Nanobody mutations against ribosomal protein bS6

The target is small ribosomal subunit protein bS6 from the Patescibacteria group.

Target sequence: MKENKIKYQIVVVLDPKVEKKEVFIDKIGDFIDGMGAKVAKKENLGTKELAYEIKENNKADFWILNVESEKNLKFNDFNVFLNREVNVIRYLILK

Starting nanobody, numbered sequentially rather than by an antibody scheme: QLQLVESGGGLVQAGGSLRLSCTASGSNFLMGWFRQGPGKEREFVAVIFWFADLSYYVDSVKGRFTISRDNAKNTLYLQMNSLKSEDTAVYYCAAGSDEDPNKLYWGKGTRVTVSS

Predicted starting complex, target first:
């Protein structure tokens, strides 16, 4: 049964050289908690070869954060947060 | 401007199959499918990362739906097998670009009706 909670999937593509990927993903999760939302699930999809180099990387580590909220979230501050992170090659909020 | 055109929707009996297609104009970092059932919010179904051979599915469709792509035609597919009445929805193709991480570009949708 689907509840009335709003669900987001946040794609996070990390530099493969990040040593403690889970700690960094937890930092992102803590930011989301501070937005008043819940990270229901964190999934690592693995390190994959890329078709082209991105920020001098030919591989990247792919993560999906499953986020639930009782209200529509505003991602302006989240975007600023992630845009400043050198470890994040790409991200996208599926909403 | 990224444009997305879906096709392949229709009426099918429970247990049946359909294949949805979505043709994109332009480059993107990922493509995927969302759906909106009667009286429900739009929900995620599946994505494929264009730069890698990597797919991700919502749990309710795992093992039944397969997302795939044809790079030469810039076309995304969703093969839907073992369809259930709860799969009834308008299916939307979506694409994400490198330039705006908050923004998905959306197609007009294609209607799938699963009769029992």
């Amino acid at each position: 049964m689907k509840e009335n909670k709003i669900k987001y999937q946040i794609v996070v593509v990390l530099d493969p050289k990040v040593e403690k990927k889970e700690v960094f993903i937890d930092k992102i999760g803590d930011f989301i908690d501070g937005m008043g939302a819940k990270v229901a699930k964190k999934e690592n999809l693995g390190t994959k070869e890329l078709a082209y180099e991105i920020k001098e990387n030919n591989k990247a580590d792919f993560w999906i954060l499953n986020v639930e909220s009782e209200k529509n979230l505003k991602f302006n501050d989240f975007n600023v947060f992630l845009n400043r992170e050198v470890n994040v090659i790409r991200y996208l909020i599926l909403k | 401007q990224l444009q997305l055109v879906e096709s392949g929707g229709g009426l099918v009996q429970a247990g049946g199959s359909l294949r949805l297609s979505c043709t994109a104009s332009g480059s993107n970092f990922l493509m995927g499918w969302f759906r909106q059932g009667p009286g429900k919010e739009r929900e995620f179904v599946a994505v494929i990362f264009w730069f890698a051979d990597l797919s991700y599915y919502v749990d309710s469709v795992k093992g039944r739906f397969t997302i795939s792509r044809d790079n030469a035609k810039n076309t995304l597919y969703l093969q839907m097998n073992s369809l259930k009445s709860e799969d009834t929805a308008v299916y939307y193709c979506a694409a994400g670009s490198d330039e705006d991480p908050n923004k998905l570009y959306w197609g007009k949708g294609t209607r799938v009706t699963v009769s029992s």

All structures here are modelled, and their binding effects are calculated rather than measured.

1. What does p.Tyr56Ala, at the end of the binder's CDR2, do to the starting design? Prediction: The effect is strongly negative. Tyr56 hydrogen-bonds to target Glu43 and rests against target Leu45 and Ile64. With alanine, no reliable binding arrangement emerges, suggesting that the ring is an anchor. The start remains the parent sequence.

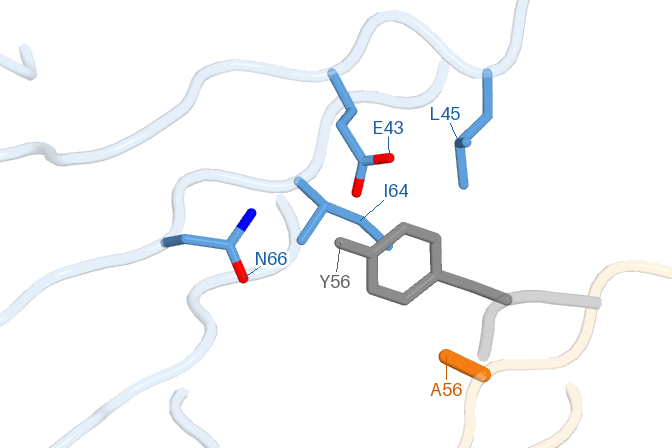
Close-up of p.Tyr56Ala, with the old side chain gray, the new one orange, and target Glu43, Leu45, Ile64 and Asn66 blue. Dashes in these pictures mark polar contacts in a single prediction; only those that persist from model to model count as bonds in the text.

2. How does p.Val47Thr + p.Gly96Phe compare? Prediction: It ranks far lower. Position 47 gives up a marginal contact with target Leu94. In CDR3, Phe96 reaches target Leu92 and Leu94, but binder Leu30 and Leu104 leave Leu92, and binder Asp98 loses its salt bridge to target Arg90. The ring may crowd its neighbours.

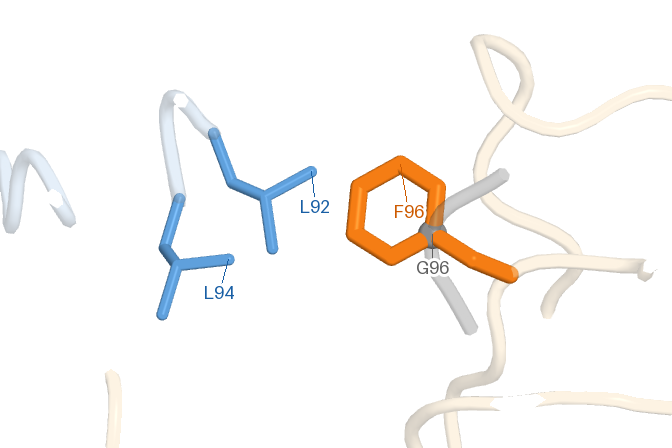
The p.Gly96Phe site with target Leu92 and Leu94.

3. What about p.Gly96Leu alone? Prediction: The calculation disfavors it. Like glycine, leucine only grazes target Leu92, while binder Phe29 loses that residue and binder Leu104 loses target Leu94. Position 96 seems to have little room for bulk.

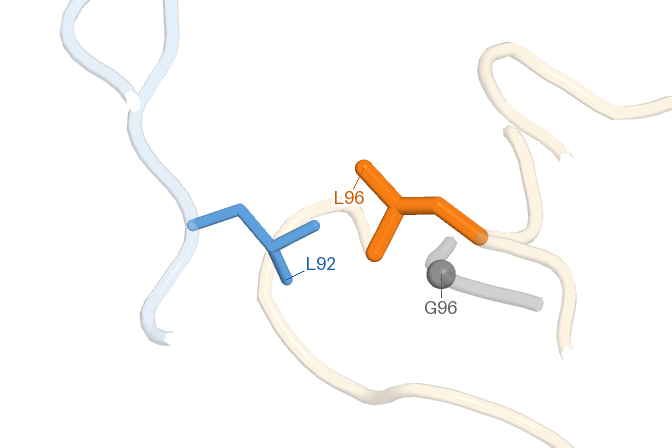
The p.Gly96Leu site with target Leu92.

4. What follows from p.Phe29Asn + p.Tyr56Asp? Prediction: A much weaker binder is expected. Phe29, in CDR1, lies against target Arg90 and Leu92, and with both rings gone the binder cannot be placed reliably. Aspartate might also repel target Glu43, but this step does not separate the mutations.

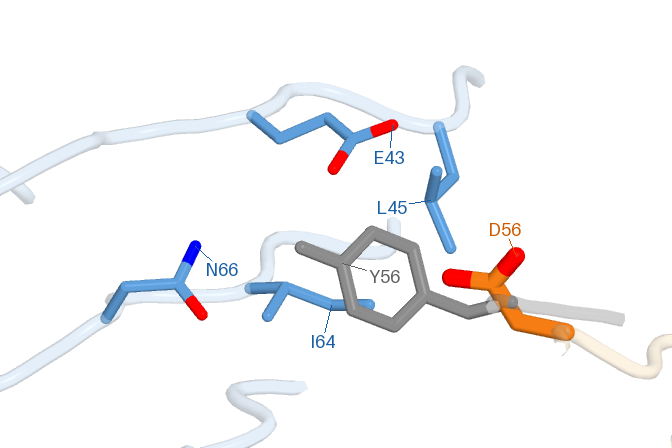
View of p.Tyr56Asp with target Glu43, Leu45, Ile64 and Asn66.

5. Where does p.Tyr56Leu + p.Leu104Glu rank? Prediction: Far lower than the parent sequence. Of tyrosine's partners, Leu56 keeps only target Ile64. In CDR3, Glu104 abandons target Leu92 and Leu94, plausibly because a charge suits those leucines poorly. The binder shifts, and its new interactions with target Lys95 and Tyr52 apparently cannot compensate.

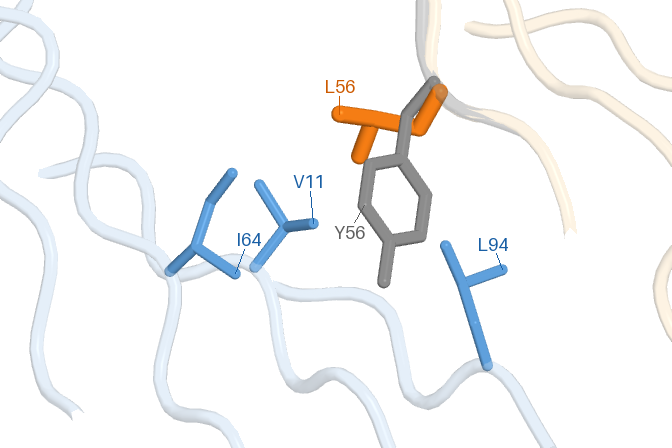
View of p.Tyr56Leu with target Val11, Ile64 and Leu94, the old binder overlaid on the new pose.

6. How does p.Tyr56Phe + p.Asn102Ile fare? Prediction: The pair is predicted to destabilize the complex greatly. Phe56 meets target Val11, Leu45 and Ile64 but lacks the hydroxyl that bonded to Glu43. Ile102, in CDR3, settles against target Tyr91, and the binder moves. Either mutation could be responsible.

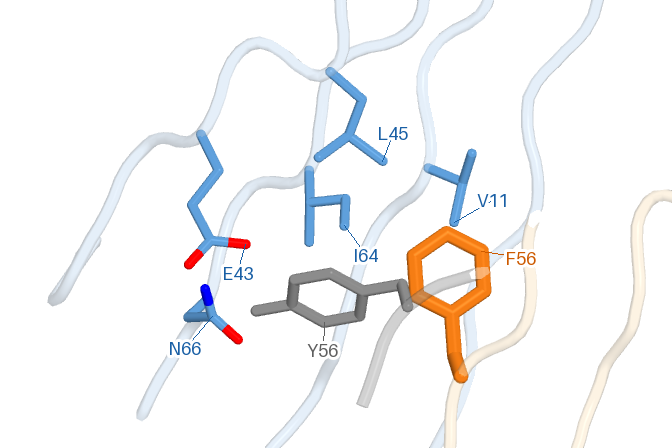
Close-up of p.Tyr56Phe with target Val11, Glu43, Leu45 and Ile64.

7. What is the effect of p.Pro101Trp in CDR3? Prediction: Essentially neutral. Proline skims target Tyr91 and Leu92, whereas tryptophan leans on target Arg90. The extra contact brings no evident benefit, and the start is still the parent sequence.

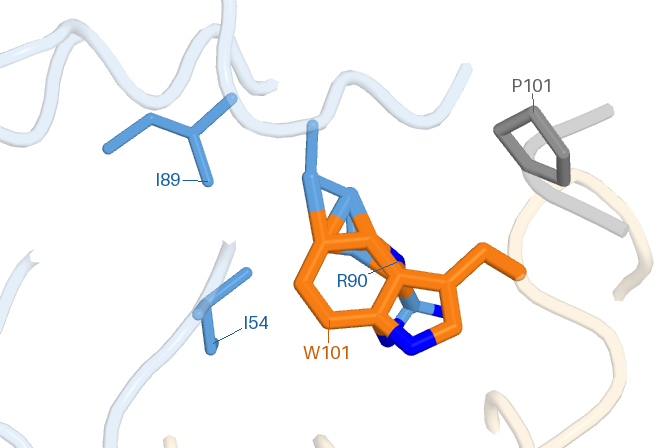
View of p.Pro101Trp with target Ile54, Ile89 and Arg90, the old binder overlaid on the new pose.

8. What does p.Phe51Ile do in CDR2? Prediction: It ranks higher and becomes the parent sequence. Isoleucine keeps the backbone hydrogen bond to target Ala51 and the contacts with target Tyr52 and Ile54, exchanging Arg90 for packing against Leu50 and Ala51. Binder Asp98 also gains a hydrogen bond to target Tyr52. The smaller, branched side chain probably fits this target loop more closely.

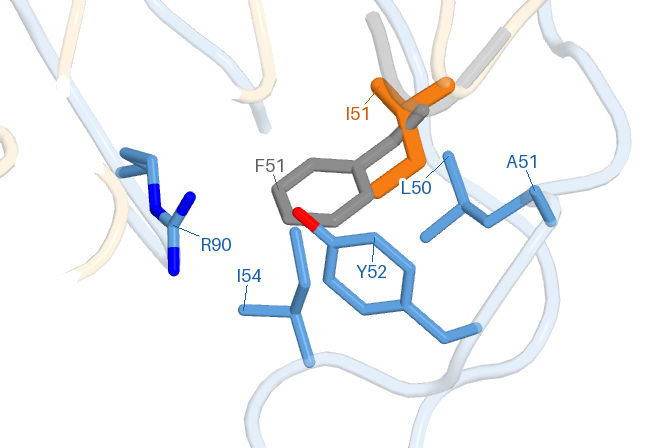
The p.Phe51Ile site with target Leu50, Ala51, Tyr52, Ile54 and Arg90.

9. How does p.Asp53Pro + p.Leu104Ala compare? Prediction: The calculation favors it, and both mutations are carried forward. Asp53 has no stable partner, while proline brushes target Lys48 and Glu49. Alanine reduces the packing on target Leu92 and Leu94 to light contact, and other contacts come and go. These changes do not explain the gain, although proline may stiffen CDR2 helpfully.

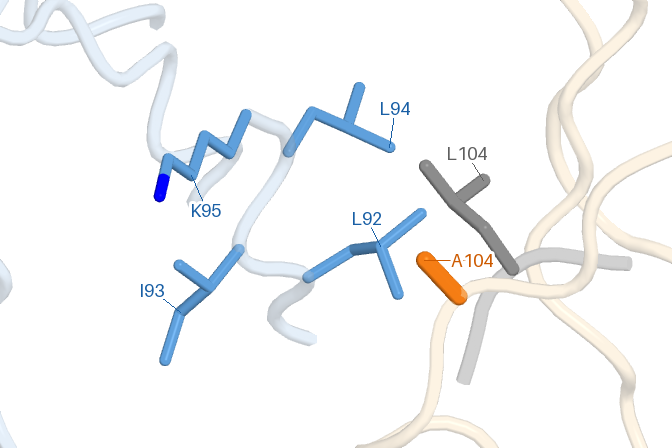
Close-up of p.Leu104Ala with target Leu92, Ile93, Leu94 and Lys95.

10. What follows from p.Phe29Trp in CDR1? Prediction: It is predicted to stabilize the complex and joins the parent sequence. Tryptophan retains target Arg90 and Leu92 and adds Val11, Val13 and Tyr91. Broader coverage of the target's strands appears to outweigh losing the salt bridge between binder Asp98 and target Arg90.

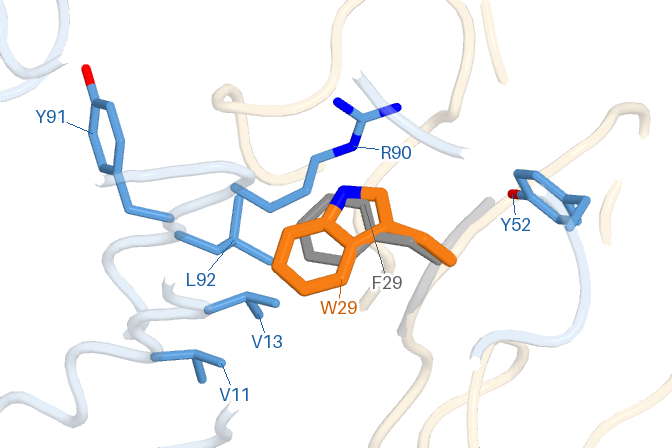
View of p.Phe29Trp with target Val11, Val13, Arg90, Tyr91 and Leu92.

11. Where does p.Pro53Leu rank? Prediction: Far lower. Leucine loses proline's light contact with target Lys48 and Glu49, which seems too little to explain the drop. Proline may matter instead by restricting the shape of the CDR2 backbone.

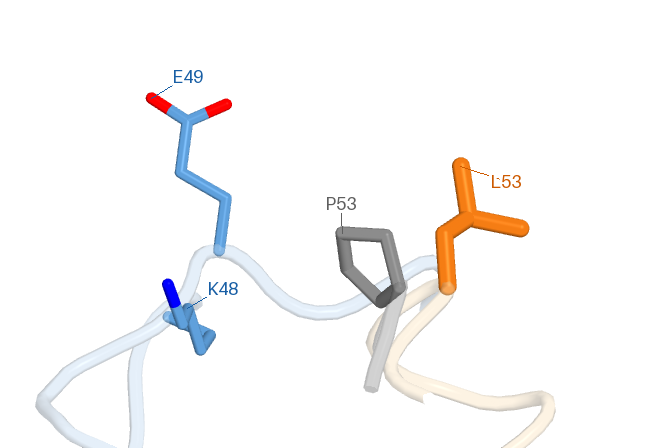
The p.Pro53Leu site with target Lys48 and Glu49.

12. What is the effect of p.Asn28Tyr + p.Asn102Phe? Prediction: It is negative. In CDR1, position 28 loses a faint contact with target Tyr52. In the parent sequence, Asn102 now hydrogen-bonds to the backbone of target Tyr91; phenylalanine keeps the packing there but cannot form that bond, which may contribute to the decline.

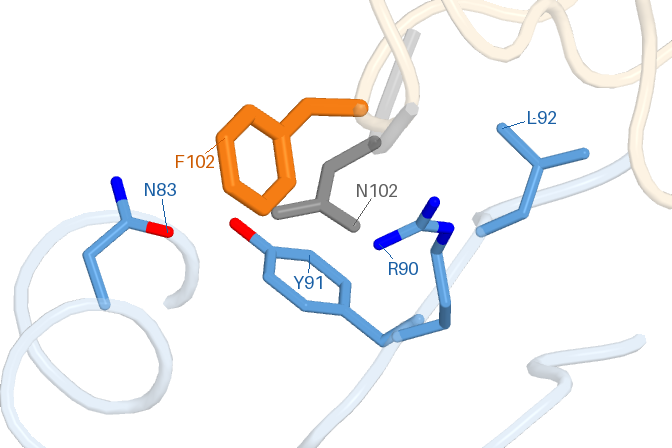
Close-up of p.Asn102Phe with target Asn83, Arg90, Tyr91 and Leu92.

13. How does p.Phe49Leu in CDR2 fare? Prediction: It is expected to be a much weaker binder. Phenylalanine spans target Val11, Leu45 and Phe62, whereas leucine reaches only Phe62. Binder Ile51 and Tyr56 also lose packing. The ring seems necessary to cover this hydrophobic patch, even though the salt bridge to target Arg90 returns.

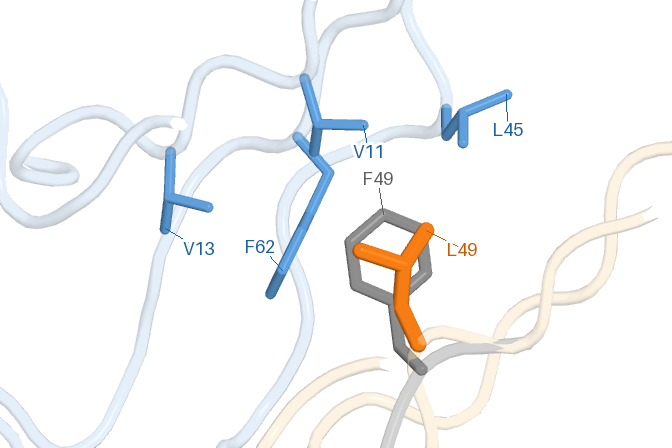
View of p.Phe49Leu with target Val11, Val13, Leu45 and Phe62.

14. What does p.Leu54Lys + p.Asn102Tyr do? Prediction: The calculation strongly disfavors it. Leu54, in CDR2, contacts target Leu45, Lys48 and Phe62. Lysine keeps only Leu45 and brings its positive charge near Lys48, while binder Tyr102 loses the hydrogen bond to target Tyr91. Repulsion and lost contacts may both count.

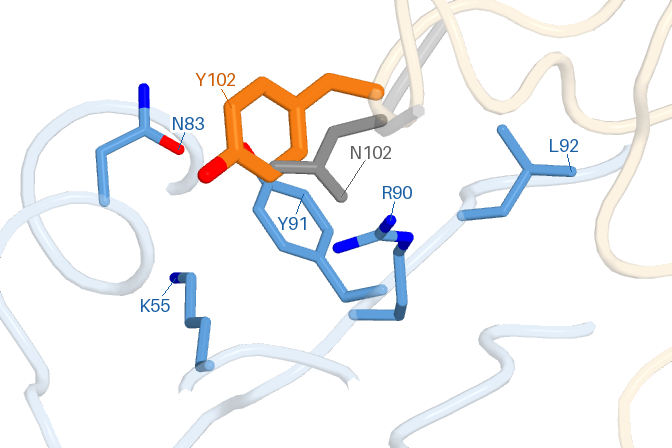
The p.Asn102Tyr site with target Asn83, Arg90, Tyr91 and Leu92.

15. How does p.Lys103Tyr in CDR3 compare? Prediction: It ranks about the same and is not kept. Both side chains merely graze target Leu92, suggesting a peripheral position.

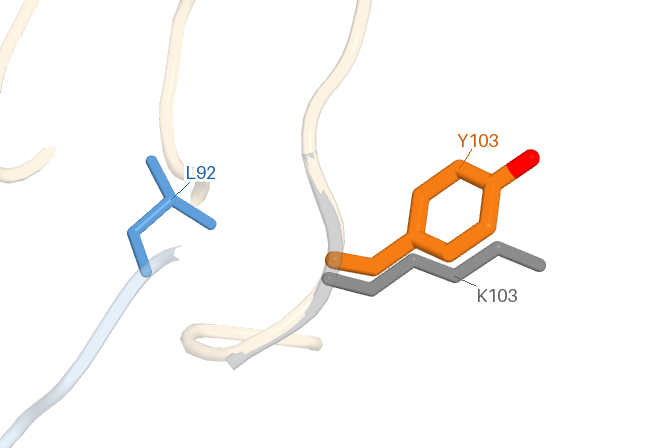
Close-up of p.Lys103Tyr with target Leu92.

16. What follows from p.Phe49His + p.Asn102Leu? Prediction: The effect is strongly negative. The more polar histidine keeps target Phe62 but loses Val11 and Leu45, as leucine does in step 13. Binder Leu102 touches target Tyr91 without the hydrogen bond. The cost of each mutation cannot be separated.

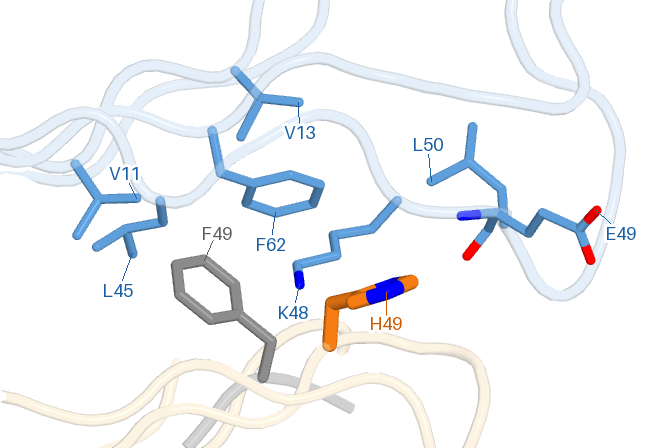
View of p.Phe49His with target Val11, Val13, Leu45 and Phe62.

The best design comes from step 10 and carries p.Phe29Trp + p.Phe51Ile + p.Asp53Pro + p.Leu104Ala. It ranks far higher than the start, and its interface is modelled with confidence.

Final sequence: QLQLVESGGGLVQAGGSLRLSCTASGSNWLMGWFRQGPGKEREFVAVIFWIAPLSYYVDSVKGRFTISRDNAKNTLYLQMNSLKSEDTAVYYCAAGSDEDPNKAYWGKGTRVTVSS

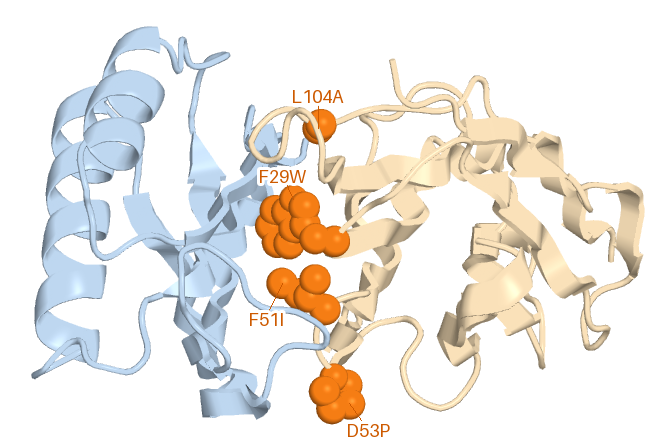
The final complex, with the target pale blue, the binder pale orange, and side chains that differ from the start as orange spheres.

For this target, the predictions favor a binder that covers the hydrophobic face of its strands with aromatic rings. Binder Trp29 lies over target Val11, Val13 and Arg90 to Leu92, and binder Phe49 over target Val11, Leu45 and Phe62. Binder Tyr56 covers target Glu43, Leu45 and Ile64, hydrogen-bonding to target Asn66 in the final model. Around these rings, the favored binder has a branched Ile51 against the target loop, proline at 53, hydrophobic Leu54, and Asn102 to bond with the target backbone. Alanine at 104 is compatible, though never tested alone.

The predictions argue against bulk at binder position 96, smaller side chains at 49 or 56, and leucine in place of Pro53. Less certainly, because the evidence comes from paired mutations, they also disfavor lysine at 54, glutamate at 104, and hydrophobic or aromatic replacements for Asn102.